# Design review: a minibinder against a DUF3211 protein

The starting design was a 63-residue minibinder with three helices, set against the strands and adjoining loops of a DUF3211 domain-containing protein from Sulfolobaceae. All structures and binding outcomes described here were computed, not measured in a laboratory.

Target sequence: MSEVLNYTLQEIQEGKYKIETDEENLELILHPVLLKVFKKDDKYSFVVQNIISVNTDKPRFGPLCSSNTLNSRPAKIRKIEVLNEPKIVLKIDEKIFNIIIKVTNISIYPDYRDSFGSPCVMVSTVVLY

Starting binder: QIDIQMSKEEAKKLLRKFGFDDYYDLEYLKEVANGIKKHQPYNSKDFKIILSFLEKIIEVLEQ

Co-folded model of the target and the binder:
């Protein structure tokens, strides 16, 4: 049986990344939001919604981000510099959990733009503890 | 503070910009907003802006 646990939040650190592509340089900020903690069969599960903010050094308008974005060509990423790792620290009973949100993939679709002129971005993560 | 008129289609596109899946559930979005509020002692300035947009999105989608 799964059990939703109470916890005390102790620290949140947003992720910050500088990304160099062939076309533009981006700053990406990952804001992890902890929603729930479950315990099932002596295993912990953490439900996290990541919220993404993207800034570009070359803002330009284009088609808005949509389901069609994934069919467009991805940018060539030259370098990713990790300025901050996304992290959540919480306490359950007397035990401290240090939760790392590890970015496993970043895909950039420069032909589609958000309403602020940044390219559409998809970020995949895993939760490690 | 957000006071711009927003359509349901604009709200959905803004959710995609923030990294939400194509599927959304209003209760899930409210849970995320509540999570951001609980994080506020630790939040950057950007989280306040994101919360304002998310609350406006929820309001639009409830119509």
């Amino acid at each position: 049986m799964s059990e939703v646990l109470n916890y005390t939040l102790q620290e949140i650190q947003e992720g910050k990344y500088k990304i160099e592509t062939d076309e533009e340089n981006l700053e990406l900020i990952l804001h992890p939001v902890l929603l729930k903690v479950f315990k099932k069969d002596d295993k912990y599960s953490f439900v996290v919604q990541n919220i993404i903010s993207v800034n570009t050094d070359k803002p330009r308008f284009g088609p808005l981000c949509s389901s069609n974005t994934l069919n467009s060509r991805p940018a060539k990423i030259r370098k990713i510099e990790v300025l901050n790792e996304p992290k959540i620290v919480l306490k359950i009973d007397e035990k401290i959990f240090n939760i790392i949100i590890k970015v496993t993939n970043i895909s950039i679709y420069p032909d589609y733009r958000d309403s602020f002129g940044s390219p559409c971005v998809m970020v995949s993560t895993v939760v490690l503890y | 503070q957000i006071d711009i008129q927003m359509s349901k289609e604009e709200a959905k596109k803004l959710l995609r910009k923030f990294g939400f899946d194509d599927y959304y559930d209003l209760e899930y979005l409210k849970e995320v907003a509540n999570g951001i509020k609980k994080h506020q002692p630790y939040n950057s300035k950007d989280f306040k802006i994101i919360l304002s947009f998310l609350e406006k999105i929820i309001e639009v989608l409830e119509q």

On the binder's first helix, K17 formed a salt bridge with target D114, and F18 shared a backbone hydrogen bond with target I52. Binder F20, Y28, V32, I36, F47 and I50 covered a largely nonpolar surface formed by target H31, V33, L35, Q49 and I51. In the loop after the second helix, binder H39 and Y42 reached target L9 and I12. Each step mutated the incumbent, meaning the best design up to that point.

## Step 1: F20D and Y42M

With F20D and Y42M made, binding was predicted to be poorer, and the starting design stayed. Binder F20 had rested on target Q49 and I51, while Y42 had hydrogen-bonded to the backbone of target L9. The variant could not be placed reliably. Either a charge beside isoleucine or the missing tyrosine could have been responsible.

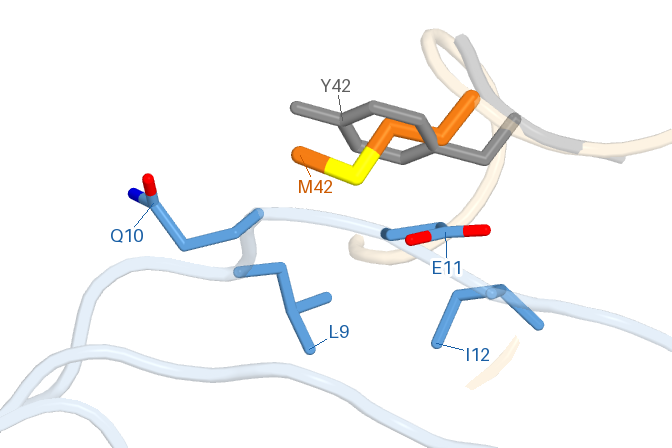
Y42M near target L9, Q10, E11 and I12, with the old side chain gray, the new one orange and target residues blue. Only one of the repeated predictions is pictured each time, with dashes for its possible hydrogen bonds; the text goes by what most predictions agree on, which may be fewer bonds.

## Step 2: H39L

For the H39L variant, the predicted strength of binding shrank, and it was discarded. Binder H39 had touched target L9, I12 and V33 and hydrogen-bonded to the backbone of target L34. Leucine's side chain cannot form hydrogen bonds, a possible explanation that went unchecked for want of a dependable pose.

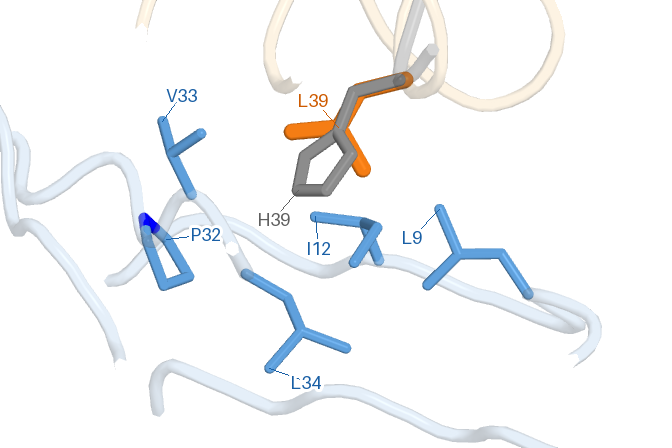
H39L beside target L9, I12, V33 and L34.

## Step 3: D22P, G35T and D46H

In simulations of the complex, the variant with D22P, G35T and D46H was predicted to bind far more favorably than the incumbent and replaced it. On the binder's second helix, T35 settled against target V33 and L35, where glycine had offered almost nothing. On the third, D46 had only grazed target I29 and H31, whereas H46 lay against target H31 and hydrogen-bonded to target E14. Binder P22, in a loop, made no lasting contact.

Filling a gap, removing an acid near a glutamate and stiffening a loop could each have helped, but none was tested alone. Nearby, binder P41 gained target L9 and Q10, while binder H39 gained target Y7 and lost its bond to target L34.

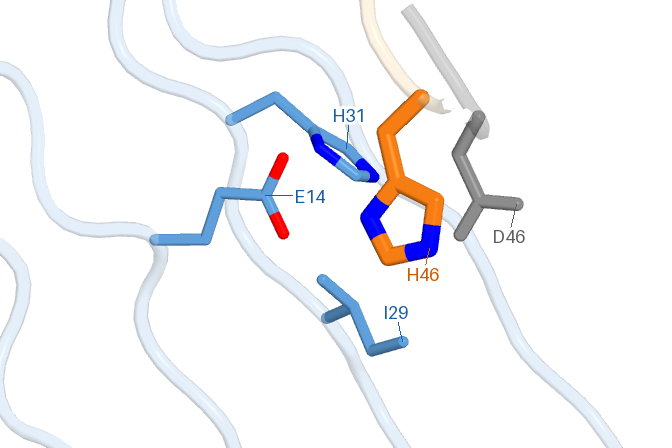
D46H with target E14, I29 and H31.

## Step 4: H39L

When H39L was made in the new incumbent, expected binding was far poorer, so histidine stayed. Binder H39 now lay against target Y7 and L9, and the variant had no trustworthy pose. Since histidine had already given up its bond to target L34, that bond could not explain this loss.

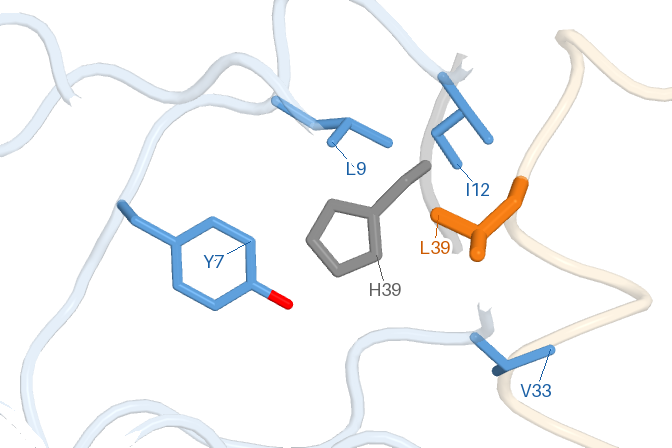
H39L among target Y7, L9, I12 and V33.

## Step 5: E31R and F47T

For the variant with E31R and F47T, computed binding strength fell sharply, and neither was kept. Binder E31 had only skimmed target L35 and K36, while F47, on the third helix, had covered target I12, H31 and V33. No reliable pose emerged. Threonine probably left that patch underfilled, although arginine might also have been repelled by target K36.

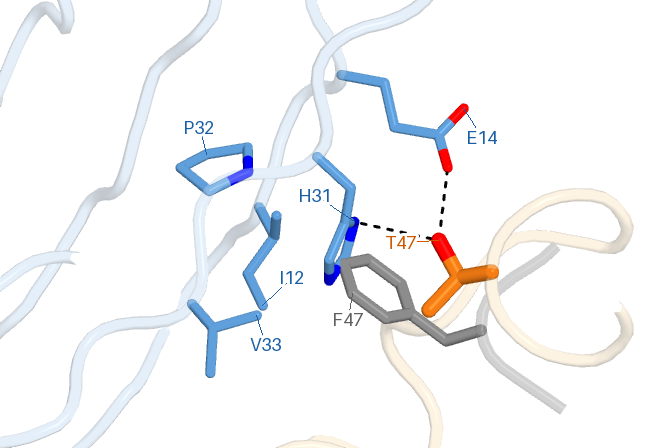
F47T facing target I12, H31 and V33.

## Step 6: Y42F

In the simulated complex, the Y42F variant was predicted to bind far less favorably than the incumbent and was dropped. By now binder Y42 sat against target L9, I12 and V33 and had taken over the hydrogen bond to the backbone of target L34. The variant's placement was uncertain, but phenylalanine lacks only the hydroxyl, which suggested that this group anchored the loop.

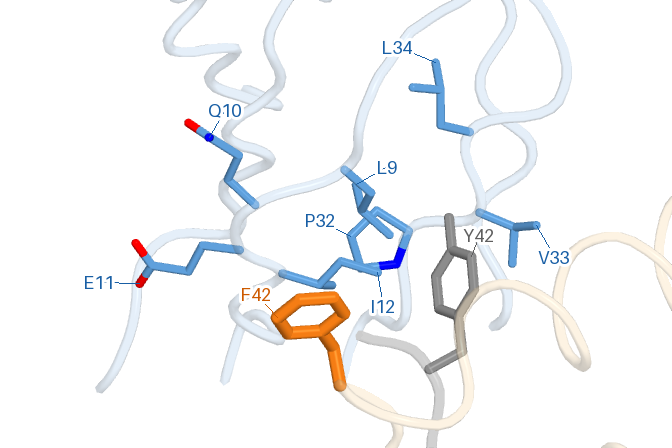
Y42F near target L9, I12, V33 and L34.

## Step 7: R16I

With R16I made, binding was predicted to be better, and the mutation was carried forward. Both side chains touched target S66 from the binder's first helix, while neighboring binder K17 traded target F116 for C65. A compact, less flexible side chain may have fitted this target loop more easily than arginine.

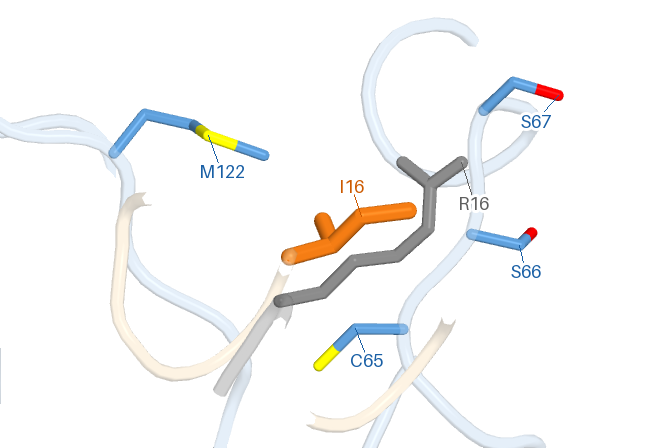
R16I beside target C65, S66 and S67.

## Step 8: I36F

For the I36F variant, modelled binding strength shrank greatly, and the incumbent held. Binder I36, on the second helix, had touched target V33; phenylalanine also reached target H31 and I51. Binder P41, however, lost target L9 and Q10. The larger ring may have won its contacts by displacing the adjoining loop.

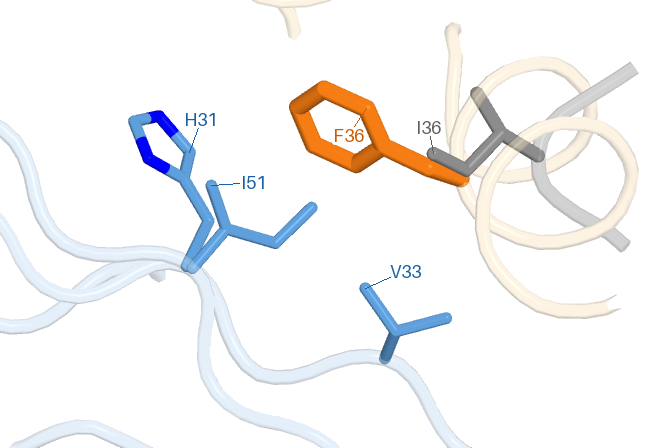
I36F against target H31, V33 and I51.

## Step 9: K17S, F20H and S44E

In simulations, the variant with K17S, F20H and S44E was predicted to bind much less favorably than the incumbent and was rejected. It had no dependable pose, but each mutation carried a plausible cost. Serine could not keep the salt bridge to target D114, histidine brought polarity to target I51, and glutamate put a like charge near target E14.

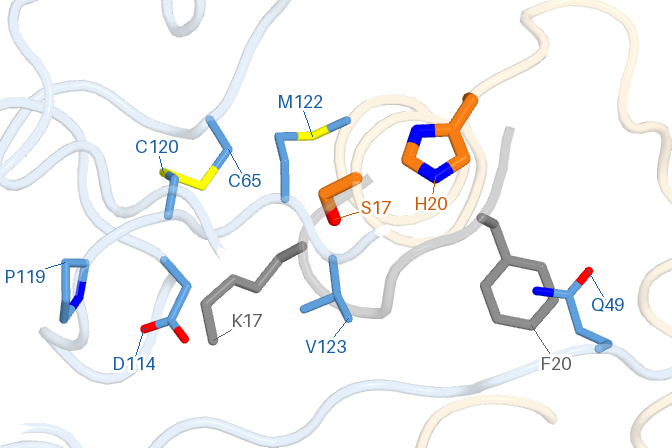
K17S and F20H with target Q49, C65 and D114.

## Step 10: I50V

Once I50V was made, predicted binding was far poorer, so isoleucine remained. Valine still met target H31 and I51, but along the same helix binder H46 lost its hydrogen bond to target E14 and binder F47 lost target V33. Binder S44 bonded to target E14 instead. Removing a single carbon apparently changed how the third helix was seated.

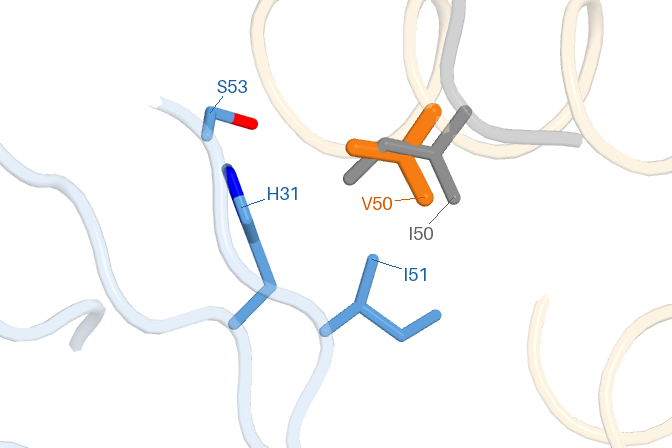
I50V next to target H31, I51 and S53.

## Step 11: D25T

For the D25T variant, expected binding strength dropped steeply, and it was set aside. Neither residue at this loop position contacted the target consistently. Binder K17 shifted from target C65 to F116, and binder H46 lost its packing against target E14. These small changes did not explain so large a loss.

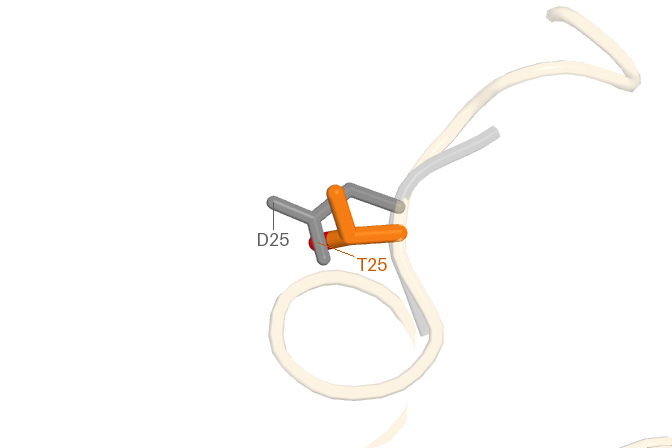
D25T, with no target residue close enough to be drawn.

## Step 12: H39L

In the simulated complex, the H39L variant, now also carrying I16, was expected to bind far less favorably than the incumbent and was again discarded. Leucine touched target L9 and I12 rather than Y7 and L9, and binder P41 came away from target L9, Q10 and E11. Binder Y42 and S44 gained hydrogen bonds, evidently without compensating. Histidine's flat, polar ring seemed to suit this loop better.

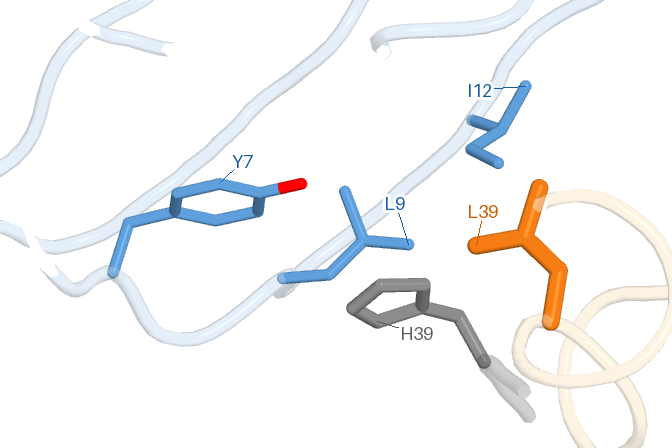
H39L with target Y7, L9 and I12.

## Step 13: K17N

With K17N made, computed binding was much poorer, and lysine was retained. Asparagine still touched target C65 and D114 but, being neutral, formed no salt bridge. The lost charge was a likely cause, though binder P41 also lost contact with target L9, Q10 and E11.

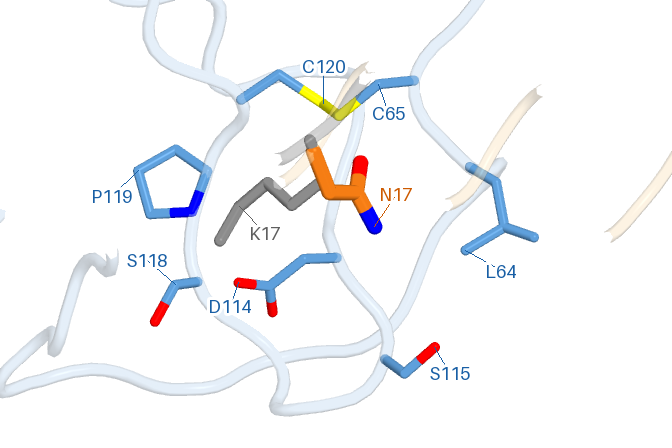
K17N near target C65 and D114.

## Step 14: K13S and Y42D

For the variant with K13S and Y42D, predicted binding strength declined, and the pair was not adopted. On the first helix, binder S13 kept lysine's contact with target L64 and hydrogen-bonded to the backbone of target C65. Binder D42 held none of tyrosine's contacts, and the adjacent P41 also lost contacts. Those losses plausibly outweighed the new bond.

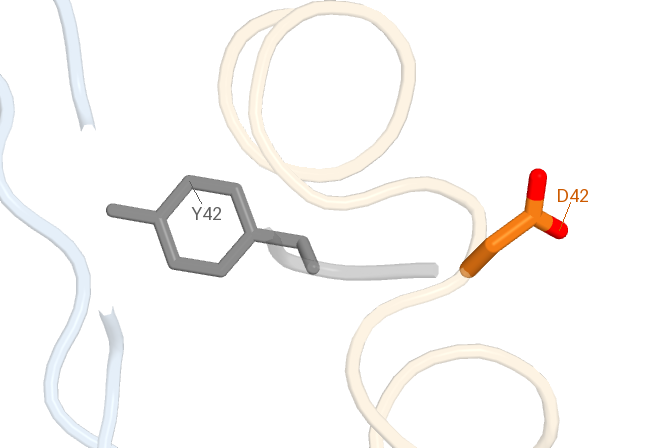
Y42D, with the old binder laid onto the new pose and no target residue near enough to draw.

## Step 15: Q1H, K17E and Y42F

In simulations, the variant with Q1H, K17E and Y42F was predicted to bind less favorably than the incumbent, which stayed. Binder position 1 made no stable contact either way. Binder E17 lost the salt bridge but hydrogen-bonded to target S115, and binder F42 lost the bond to target L34. The setback was milder than for Y42F alone, perhaps because of the new bonds, although the incumbents differed.

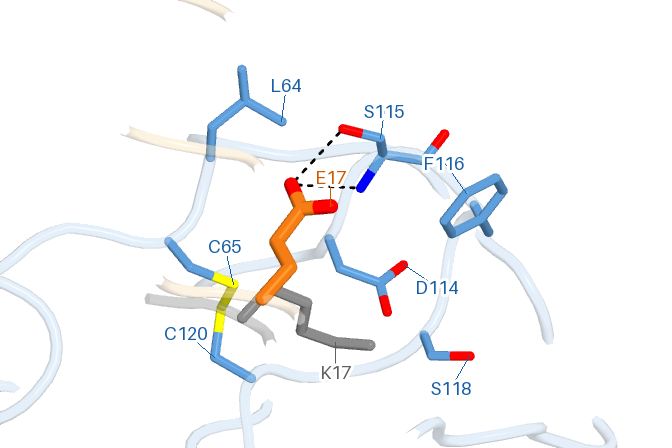
K17E beside target C65, D114 and S115.

## Step 16: K17F, H46F and F53I

When K17F, H46F and F53I were made, binding was expected to be far poorer, and the set was rejected. Binder F17 touched target C65, D114 and S118 without a salt bridge, and binder F46 met target H31 and I51 but lost the bond to target E14. Binder position 53 had no persistent contact before or after. Nonpolar packing seemed a poor substitute for the polar interactions.

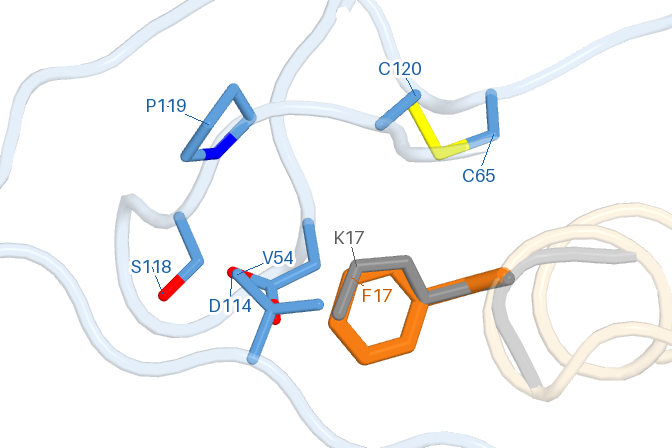
K17F among target C65, D114 and S118.

## Step 17: I16S

For the I16S variant, modelled binding strength shrank, and isoleucine was kept. Serine did not maintain the contact with target S66 that both arginine and isoleucine had made, suggesting that this position needed enough bulk to reach the target.

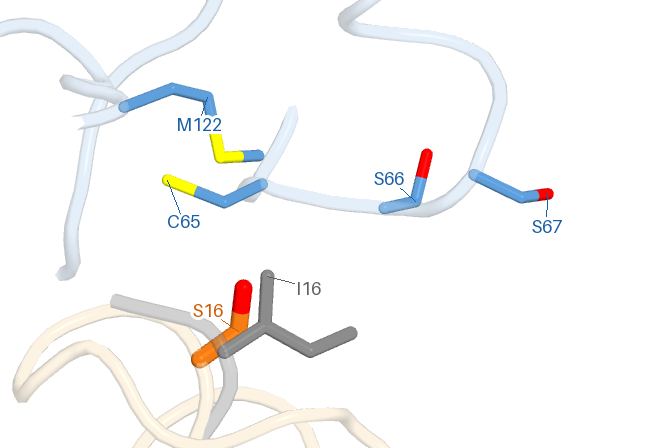
I16S near target C65, S66 and S67.

## Step 18: K13S and F53I

In simulations of the complex, the variant with K13S and F53I was predicted to bind more favorably than the incumbent and succeeded it. Binder K13 had leaned on target L64 and C65; serine kept the former contact and again hydrogen-bonded to the backbone of target C65. Binder I53, on the third helix, had no regular target contact but might have altered internal packing. Neither mutation was tested alone.

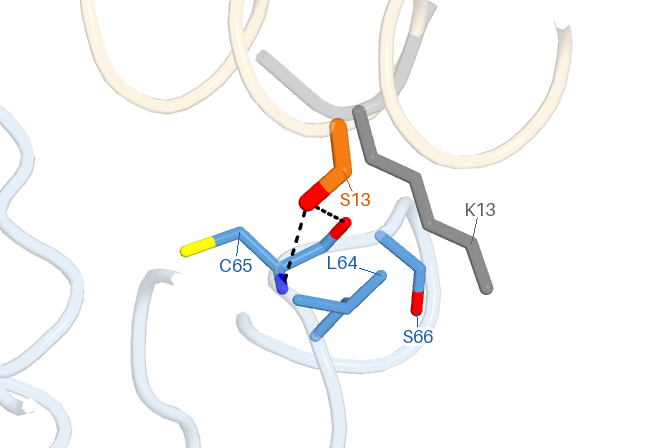
K13S with target L64, C65 and S66.

## The resulting design

The best design came from step 18 and carried K13S, R16I, D22P, G35T, D46H and F53I. It was predicted to bind far better than the start, with a confidently modelled interface.

Final binder: QIDIQMSKEEAKSLLIKFGFDPYYDLEYLKEVANTIKKHQPYNSKHFKIILSILEKIIEVLEQ

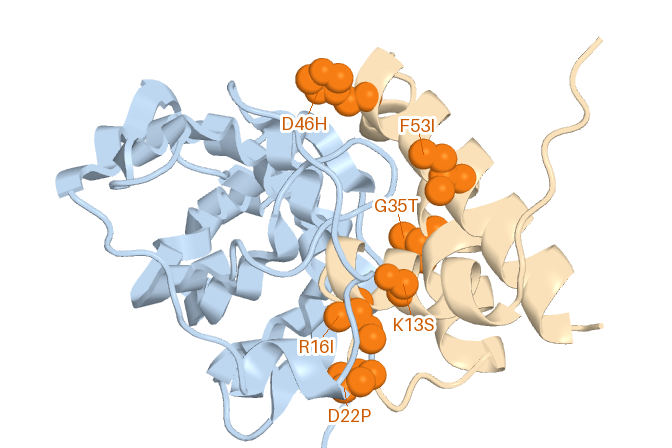
The whole final complex, with the target pale blue, the binder pale orange and side chains that differ from the start as orange spheres.

## What this target wants from a binder

The predictions favored closely fitted, mostly nonpolar cover over target H31, V33, L35, Q49 and I51, supplied by binder F18, F20, Y28, V32, T35, I36, F47 and I50. Size appeared to matter in both directions, since isoleucine did much better than phenylalanine at binder position 36 and than valine at 50.

Around that center, they favored specific polar partners on the binder: lysine at 17 for target D114, tyrosine at 42 for the backbone of target L34, and histidine at 39 against target Y7 and L9. Isoleucine suited binder position 16, beside target S66. Binder H46, bonded to target E14, and binder S13, bonded to target C65, were supported only in combinations, as was binder T35.

The predictions argued against leucine at binder position 39, removing the charge at 17 or the hydroxyl at 42, and changes that drew binder P41 off the target. They also favored keeping binder D25, whose replacement was costly even though it had no steady contact with the target.